# Swapping side chains on a nanobody against an HK97 gp10 family protein

A tryptophan sits on a helix of our target, in a site that mixes hydrophobic side chains with lysines, arginines and glycine-rich loops. The target is an HK97 gp10 family phage protein from Thermodesulfobacteriota, and the binder is a nanobody. Every structure and every effect on binding here is computed, not measured.

Target sequence: MFQPIARIVEKGTLLTGQGAKIVRKAQVAAMHEATQFGVRAVKERTPQGVSGAAGGLLSTIQAEVRKRSSGVIGIIGTSSPYGLVVEKGRRPGKGFPPEGSMLRWIEVKMGVSREEAERIEFPLRRAIAKKGTKGAFMFEQTLKEDWQDFQRIFDRHGVTIARELDK

Starting nanobody: QVQLQESGGGLVQAGGSLRLSCAASGTTLSDFMNGWYRQAPGKEREFVAAILLADITVYADSVKGRFTISRDNAKNTVYLQMNSLKPEDTAVYYCAVLIFLFGGGEGFDYWGQGTQVTVSS

Numbering is sequential along each chain, with no antibody scheme. The target's tryptophan is Trp105, initially touched by the nanobody's Met33 in CDR1 and Leu98 and Leu101 in CDR3. CDR2 lies along the target helix bearing Ile120, Pro123 and Leu124. Each round makes its swaps in the baseline, the best nanobody so far.

## Round 1: Tyr59Gly

What happens when Tyr59 in CDR2, which only grazes the target's Glu116, loses its side chain? Predicted affinity holds about level, and the baseline stays. Glycine makes no lasting contact, so the ring probably contributes little.

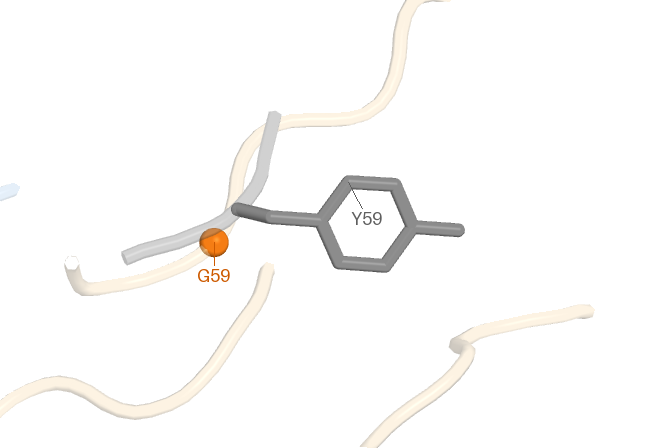
Tyr59Gly, with the old residue gray and the new orange; target residues, blue in close-ups, are too distant to appear. These views use one predicted model apiece and draw its polar contacts as dashes; the text follows the consensus of the predictions, so the two can differ.

## Round 2: Tyr59Phe

And if the same tyrosine beside the target's Glu116 sheds only its hydroxyl? Again predicted affinity hardly moves, and tyrosine remains. Phenylalanine still brushes Glu116, while the nanobody's Ser30 loses its backbone hydrogen bond to the target's Lys131. Both swaps suggest that position 59 is peripheral.

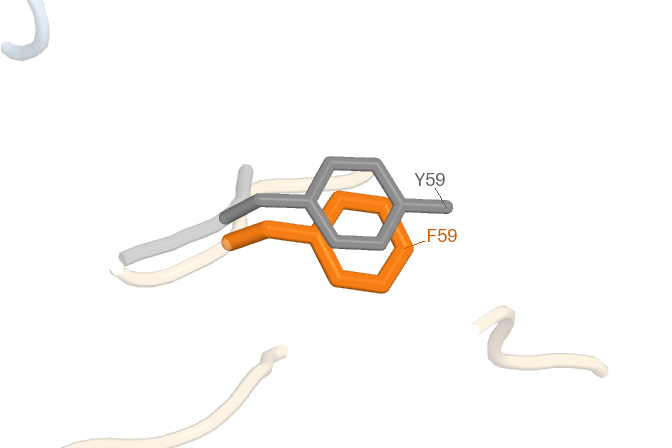
Tyr59Phe, with no target residue near enough to draw.

## Round 3: Ser30Arg

Ser30 in CDR1 makes that backbone bond to the target's Lys131, so what does a long, positive arginine do here? It leaves predicted affinity much the same and is not kept. The bond persists, plausibly because it needs no particular side chain, though the nanobody's Ile56 leaves the target's Leu124.

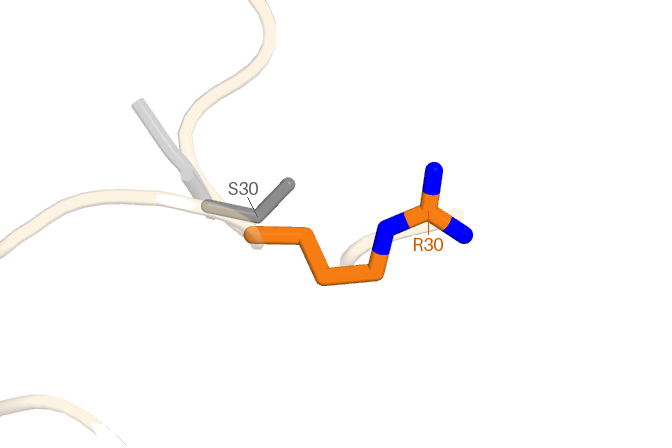
Ser30Arg, with no target residue in drawing range.

## Round 4: Leu53Pro

Leu53 in CDR2 rests on the target's Leu124; how does a rigid proline compare? Predicted affinity is essentially unchanged, so leucine stays. The pose shifts, and proline touches the target's Leu124 and Ala127. Contacts come and go elsewhere, perhaps cancelling out.

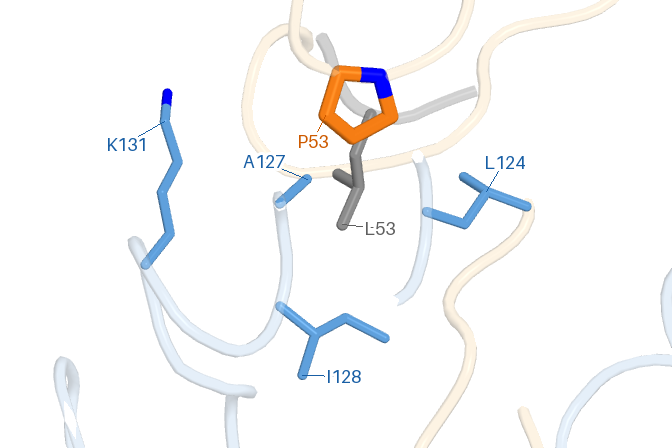
Leu53Pro beside the target's Leu124, Ala127, Ile128 and Lys131.

## Round 5: Phe108Ile

Phe108 in CDR3 skims the target's Gly49, Val50 and Lys109. What follows when a branched isoleucine replaces the ring? Predicted affinity rises, and this becomes the baseline.

The nanobody shifts, settling Ile108 against the target's Pro47, Gln48 and Leu57. Its Val58, Ile99 and Phe100 gain the target's Met110, Pro47 and Met102, respectively, while the losses include the salt bridge from its Lys64 to the target's Glu116. The benefit may come from this new seating more than from isoleucine itself.

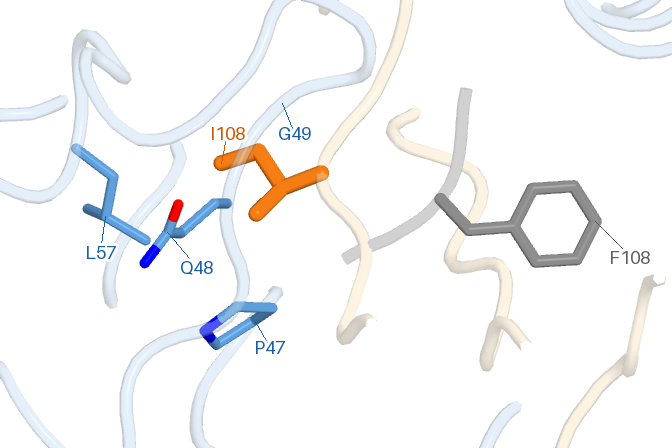
Phe108Ile, the old binder overlaid on the new pose, with the target's Pro47, Gln48, Gly49 and Leu57.

## Round 6: Leu52Phe + Gly103Ala

Leu52 in CDR2 lies against the target's Met110 and Leu124, and Gly103 in CDR3 makes a backbone hydrogen bond to the target's Tyr82. What if both grow? Predicted affinity falls, and the pair is dropped. Phe52 keeps the same partners, but Ala103 has none, and the nanobody's Leu53 slips off Leu124. Crowding or lost loop flexibility could be responsible; neither swap is tested alone.

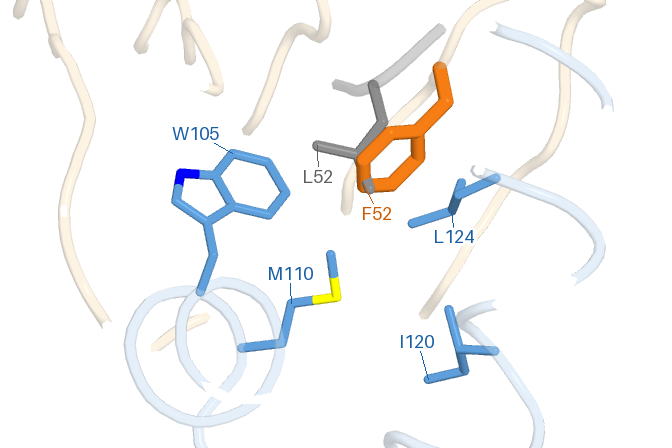
Leu52Phe among the target's Trp105, Met110, Ile120 and Leu124.

## Round 7: Leu53Asp

The nanobody's Leu53 now touches the target's Leu124 and Ile128; how does a negative charge fare there? Predicted affinity falls, and leucine stays. Aspartate forms a salt bridge with the target's Lys131 but gives up the hydrophobic packing. The ion pair probably cannot repay that loss and the cost of stripping water from a carboxylate.

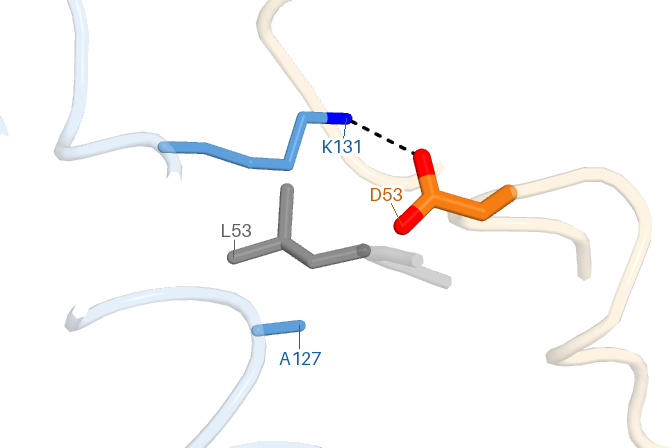
Leu53Asp, the old binder overlaid on the new pose, with the target's Ala127 and Lys131.

## Round 8: Phe100Arg

Phe100 in CDR3 leans on the target's Met102 and Trp105. Arginine is charged but can stack on tryptophan, so which way does this swap go? The result is a fall in predicted affinity, and the baseline stands. The nanobody adopts a different pose, with Arg100 only brushing the target's Trp105 and Lys109. This hydrophobic patch seems poorly suited to a charge.

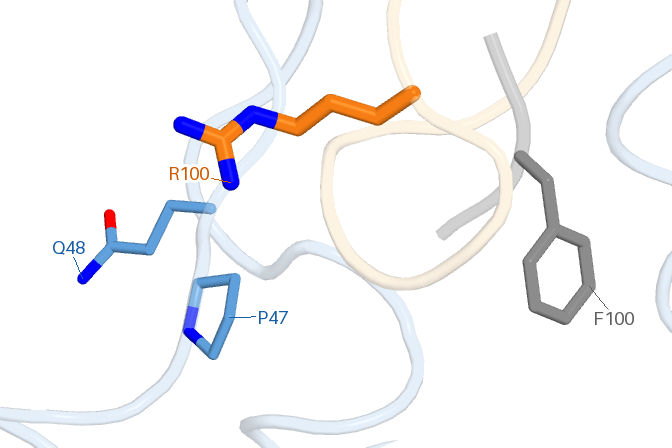
Phe100Arg, the old binder overlaid on the new pose, with the target's Pro47 and Gln48.

## Round 9: Leu101Trp

What does a much larger side chain do in place of CDR3's Leu101, which touches the target's Val86? Predicted affinity stays about even, and the swap is set aside. Tryptophan keeps Val86 and adds the target's Pro47, Gly135 and Ala136. However, the nanobody's Ile99 loses Pro47, and its Gly103 and Glu106 lose backbone hydrogen bonds, so the ring may simply trade contacts.

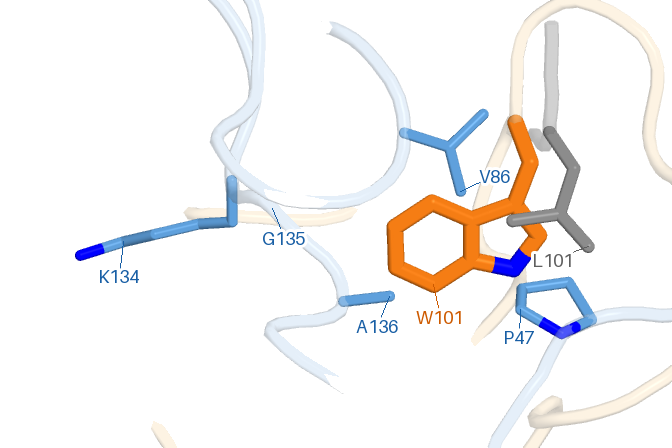
Leu101Trp, the old binder overlaid on the new pose, with the target's Pro47, Val86, Lys134, Gly135 and Ala136.

## Round 10: Leu53Phe + Glu106Gln

The nanobody's Leu53 covers the target's Leu124 and Ile128, while Glu106 in CDR3 has a backbone hydrogen bond to the target's Lys109. What comes of enlarging one and neutralizing the other? Little changes in predicted affinity, and neither is kept. Phe53 retains both partners, whereas Gln106 has no stable contact. Read alongside proline and aspartate, this suggests that position 53 needs nonpolar character more than an exact shape.

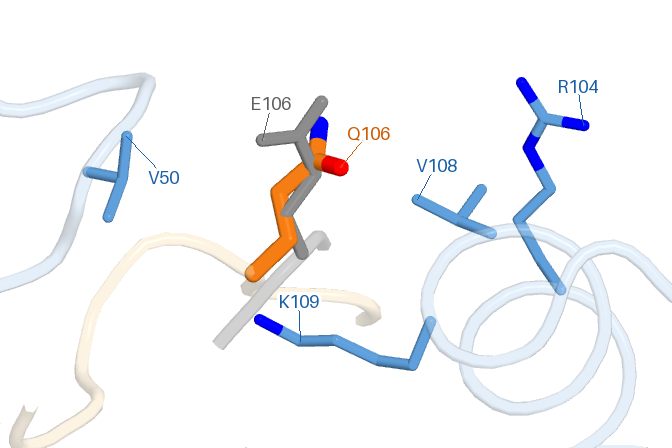
Glu106Gln near the target's Val50, Arg104, Val108 and Lys109.

## Round 11: Phe100Arg + Tyr110Leu

Tyr110 in CDR3 lies along the target's Arg45, Thr46 and Pro47 and hydrogen-bonds to the Arg45 backbone. What if it becomes leucine while arginine again replaces Phe100 against the target's Met102 and Trp105? Predicted affinity falls sharply, and both swaps are discarded. The model cannot place the nanobody reliably, so there are no new contacts to read. Since arginine alone does less harm, losing the tyrosine probably adds to the damage.

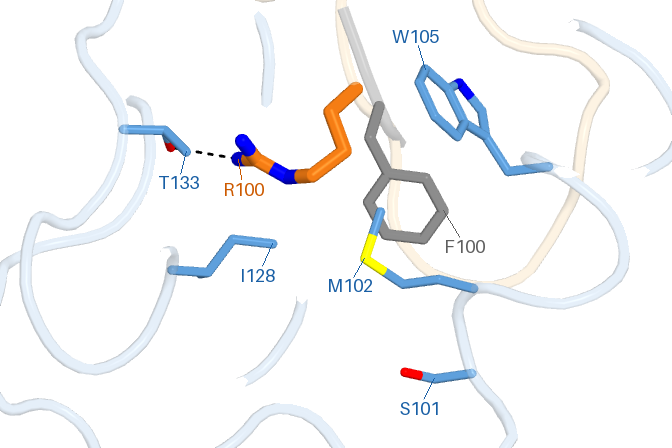
Phe100Arg with the target's Ser101, Met102, Trp105, Ile128 and Thr133.

## Round 12: Gly26Lys

Gly26 in CDR1 just reaches the target's Gln141; does a lysine there matter? Predicted affinity is about the same, and glycine stays. The lysine finds no consistent partner and presumably faces solvent.

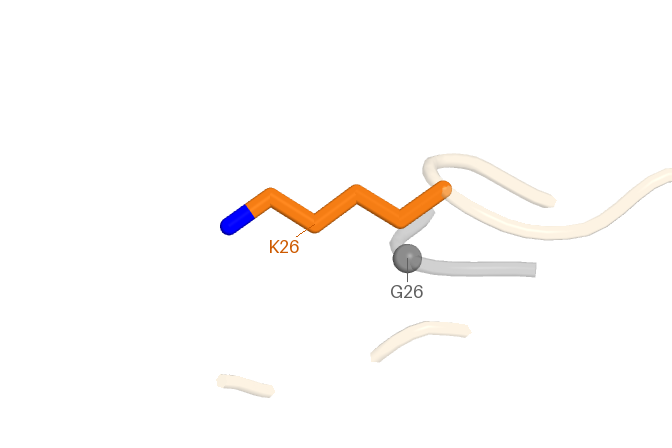
Gly26Lys, with no target residue close enough to show.

## Round 13: Phe100Met

How does a flexible, uncharged methionine compare with the nanobody's Phe100, which sits on the target's Met102 and Trp105? Predicted affinity rises, giving a new baseline.

Met100 keeps both partners and also reaches the target's Leu124 and Ile128. The nanobody's Gly103 exchanges its bond to the target's Tyr82 for a backbone-to-backbone hydrogen bond with Ser101, and its Gly107 pairs likewise with the target's Gly49. A pliable nonpolar chain probably fits between these helices better than a flat ring, without the penalty of arginine's charge.

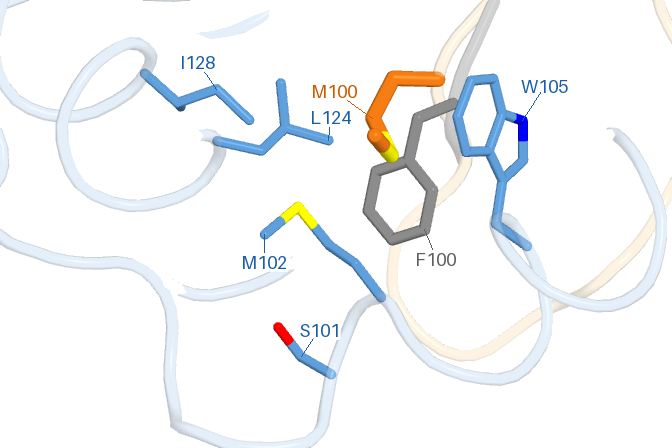
Phe100Met amid the target's Ser101, Met102, Trp105, Leu124 and Ile128.

## Round 14: Met33Asn + Ile108Phe

Met33 in CDR1 touches the target's Trp105, and Ile108 in CDR3 now meets the target's Pro47, Leu57 and Val86. What happens when the first turns polar and the second regains its ring? Together they bring a rise in predicted affinity, and both enter the baseline.

Asn33 still touches Trp105. Phe108 keeps isoleucine's partners and adds the target's Gln48, Gly49 and Tyr82. The ring that once only skimmed the surface may fit well in the present pose, but the credit cannot be divided between the two swaps.

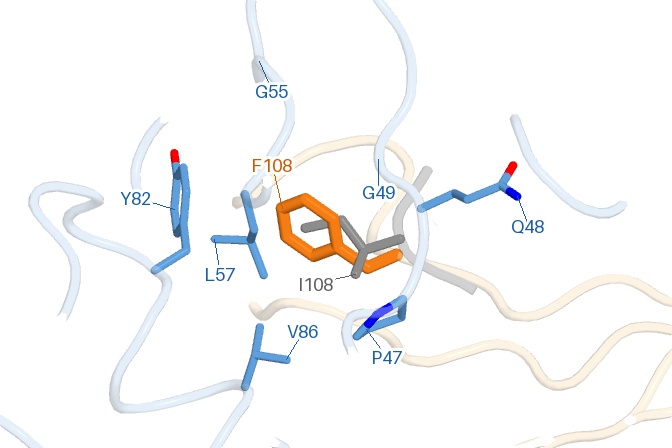
Ile108Phe with the target's Pro47, Gln48, Gly49, Gly55, Leu57, Tyr82 and Val86.

## Round 15: Leu98Asn

Leu98 in CDR3 also rests on the target's Trp105, so what does asparagine do here? Predicted affinity holds roughly steady, and leucine is retained. Asn98 preserves the contact, suggesting that this spot beside the tryptophan tolerates a neutral polar group.

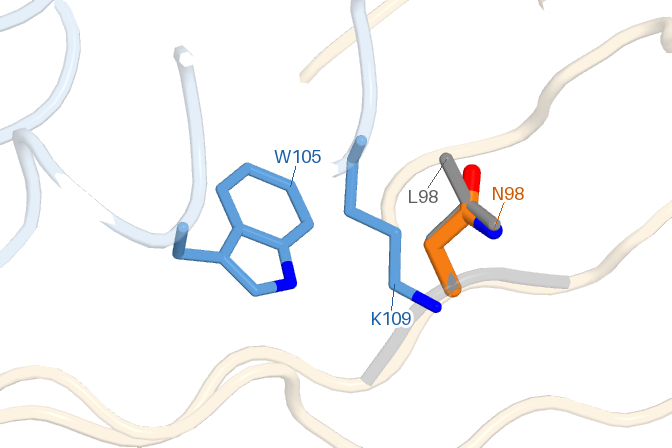
Leu98Asn beside the target's Trp105 and Lys109.

## Round 16: Ile99Ala

What comes of trimming CDR3's Ile99, which presses on the target's Pro47, to a methyl group? Predicted affinity falls, so isoleucine stays. Alanine makes no lasting contact, and the nanobody's Phe102 trades the target's Met102 and Ile128 for Pro98. Isoleucine may both cover Pro47 and brace its own loop.

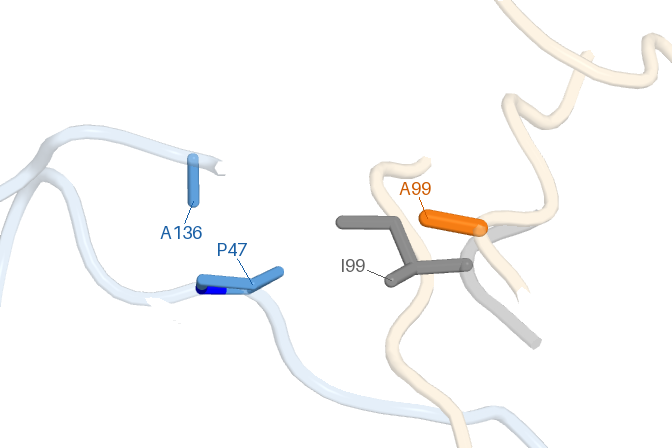
Ile99Ala near the target's Pro47 and Ala136.

## Round 17: Phe32Leu

Phe32 in CDR1 spans the target's Lys134 and Gly135; how does leucine do in its place? With leucine, predicted affinity falls, and the baseline is unchanged. Leu32 reaches only Lys134, so the broad ring probably covers this loop better.

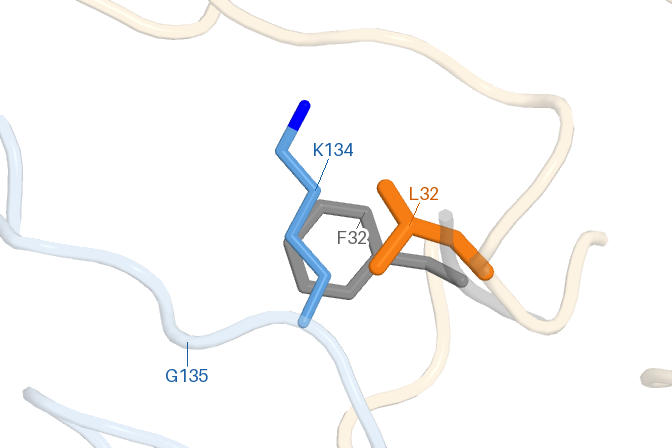
Phe32Leu beside the target's Lys134 and Gly135.

## What this target wants

The best design is the baseline from round 14. It differs from the start by Met33Asn + Phe100Met, since position 108 has returned to phenylalanine. Its predicted affinity is far above the starting nanobody's, although confidence in the modelled interface is only moderate.

Final nanobody: QVQLQESGGGLVQAGGSLRLSCAASGTTLSDFNNGWYRQAPGKEREFVAAILLADITVYADSVKGRFTISRDNAKNTVYLQMNSLKPEDTAVYYCAVLIMLFGGGEGFDYWGQGTQVTVSS

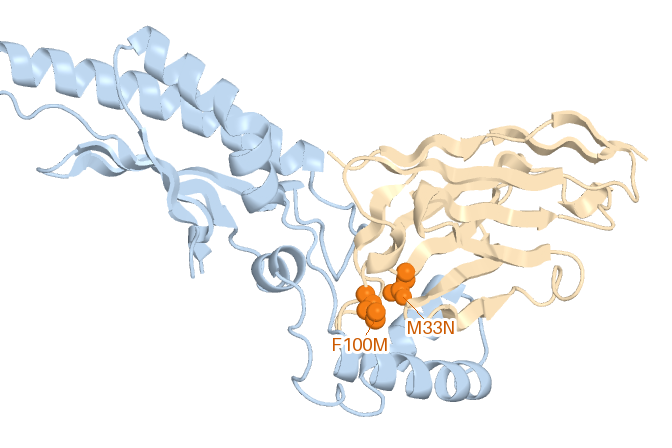
The final complex, target pale blue and nanobody pale orange, with side chains that differ from the start as orange spheres.

The predictions favor a CDR3 that covers two largely hydrophobic patches. On the helical one, formed by the target's Met102, Trp105, Leu124 and Ile128, they favor a flexible nonpolar side chain at nanobody position 100. Around the target's Pro47, they favor the nanobody's bulky Ile99, probably its hydrogen-bonding Tyr110, and a hydrophobic residue at 108, whose best shape seems to depend on the pose and the other swaps.

On the nanobody's other loops, the predictions prefer an aromatic ring at 32 and a nonpolar side chain at 53. Asparagine is accepted at 33 and 98, while 26, 30 and 59 appear indifferent to the swaps tried. The changes to avoid are arginine at 100, aspartate at 53 even with its salt bridge, shrinking 32 or 99, and enlarging 52 and 103 together.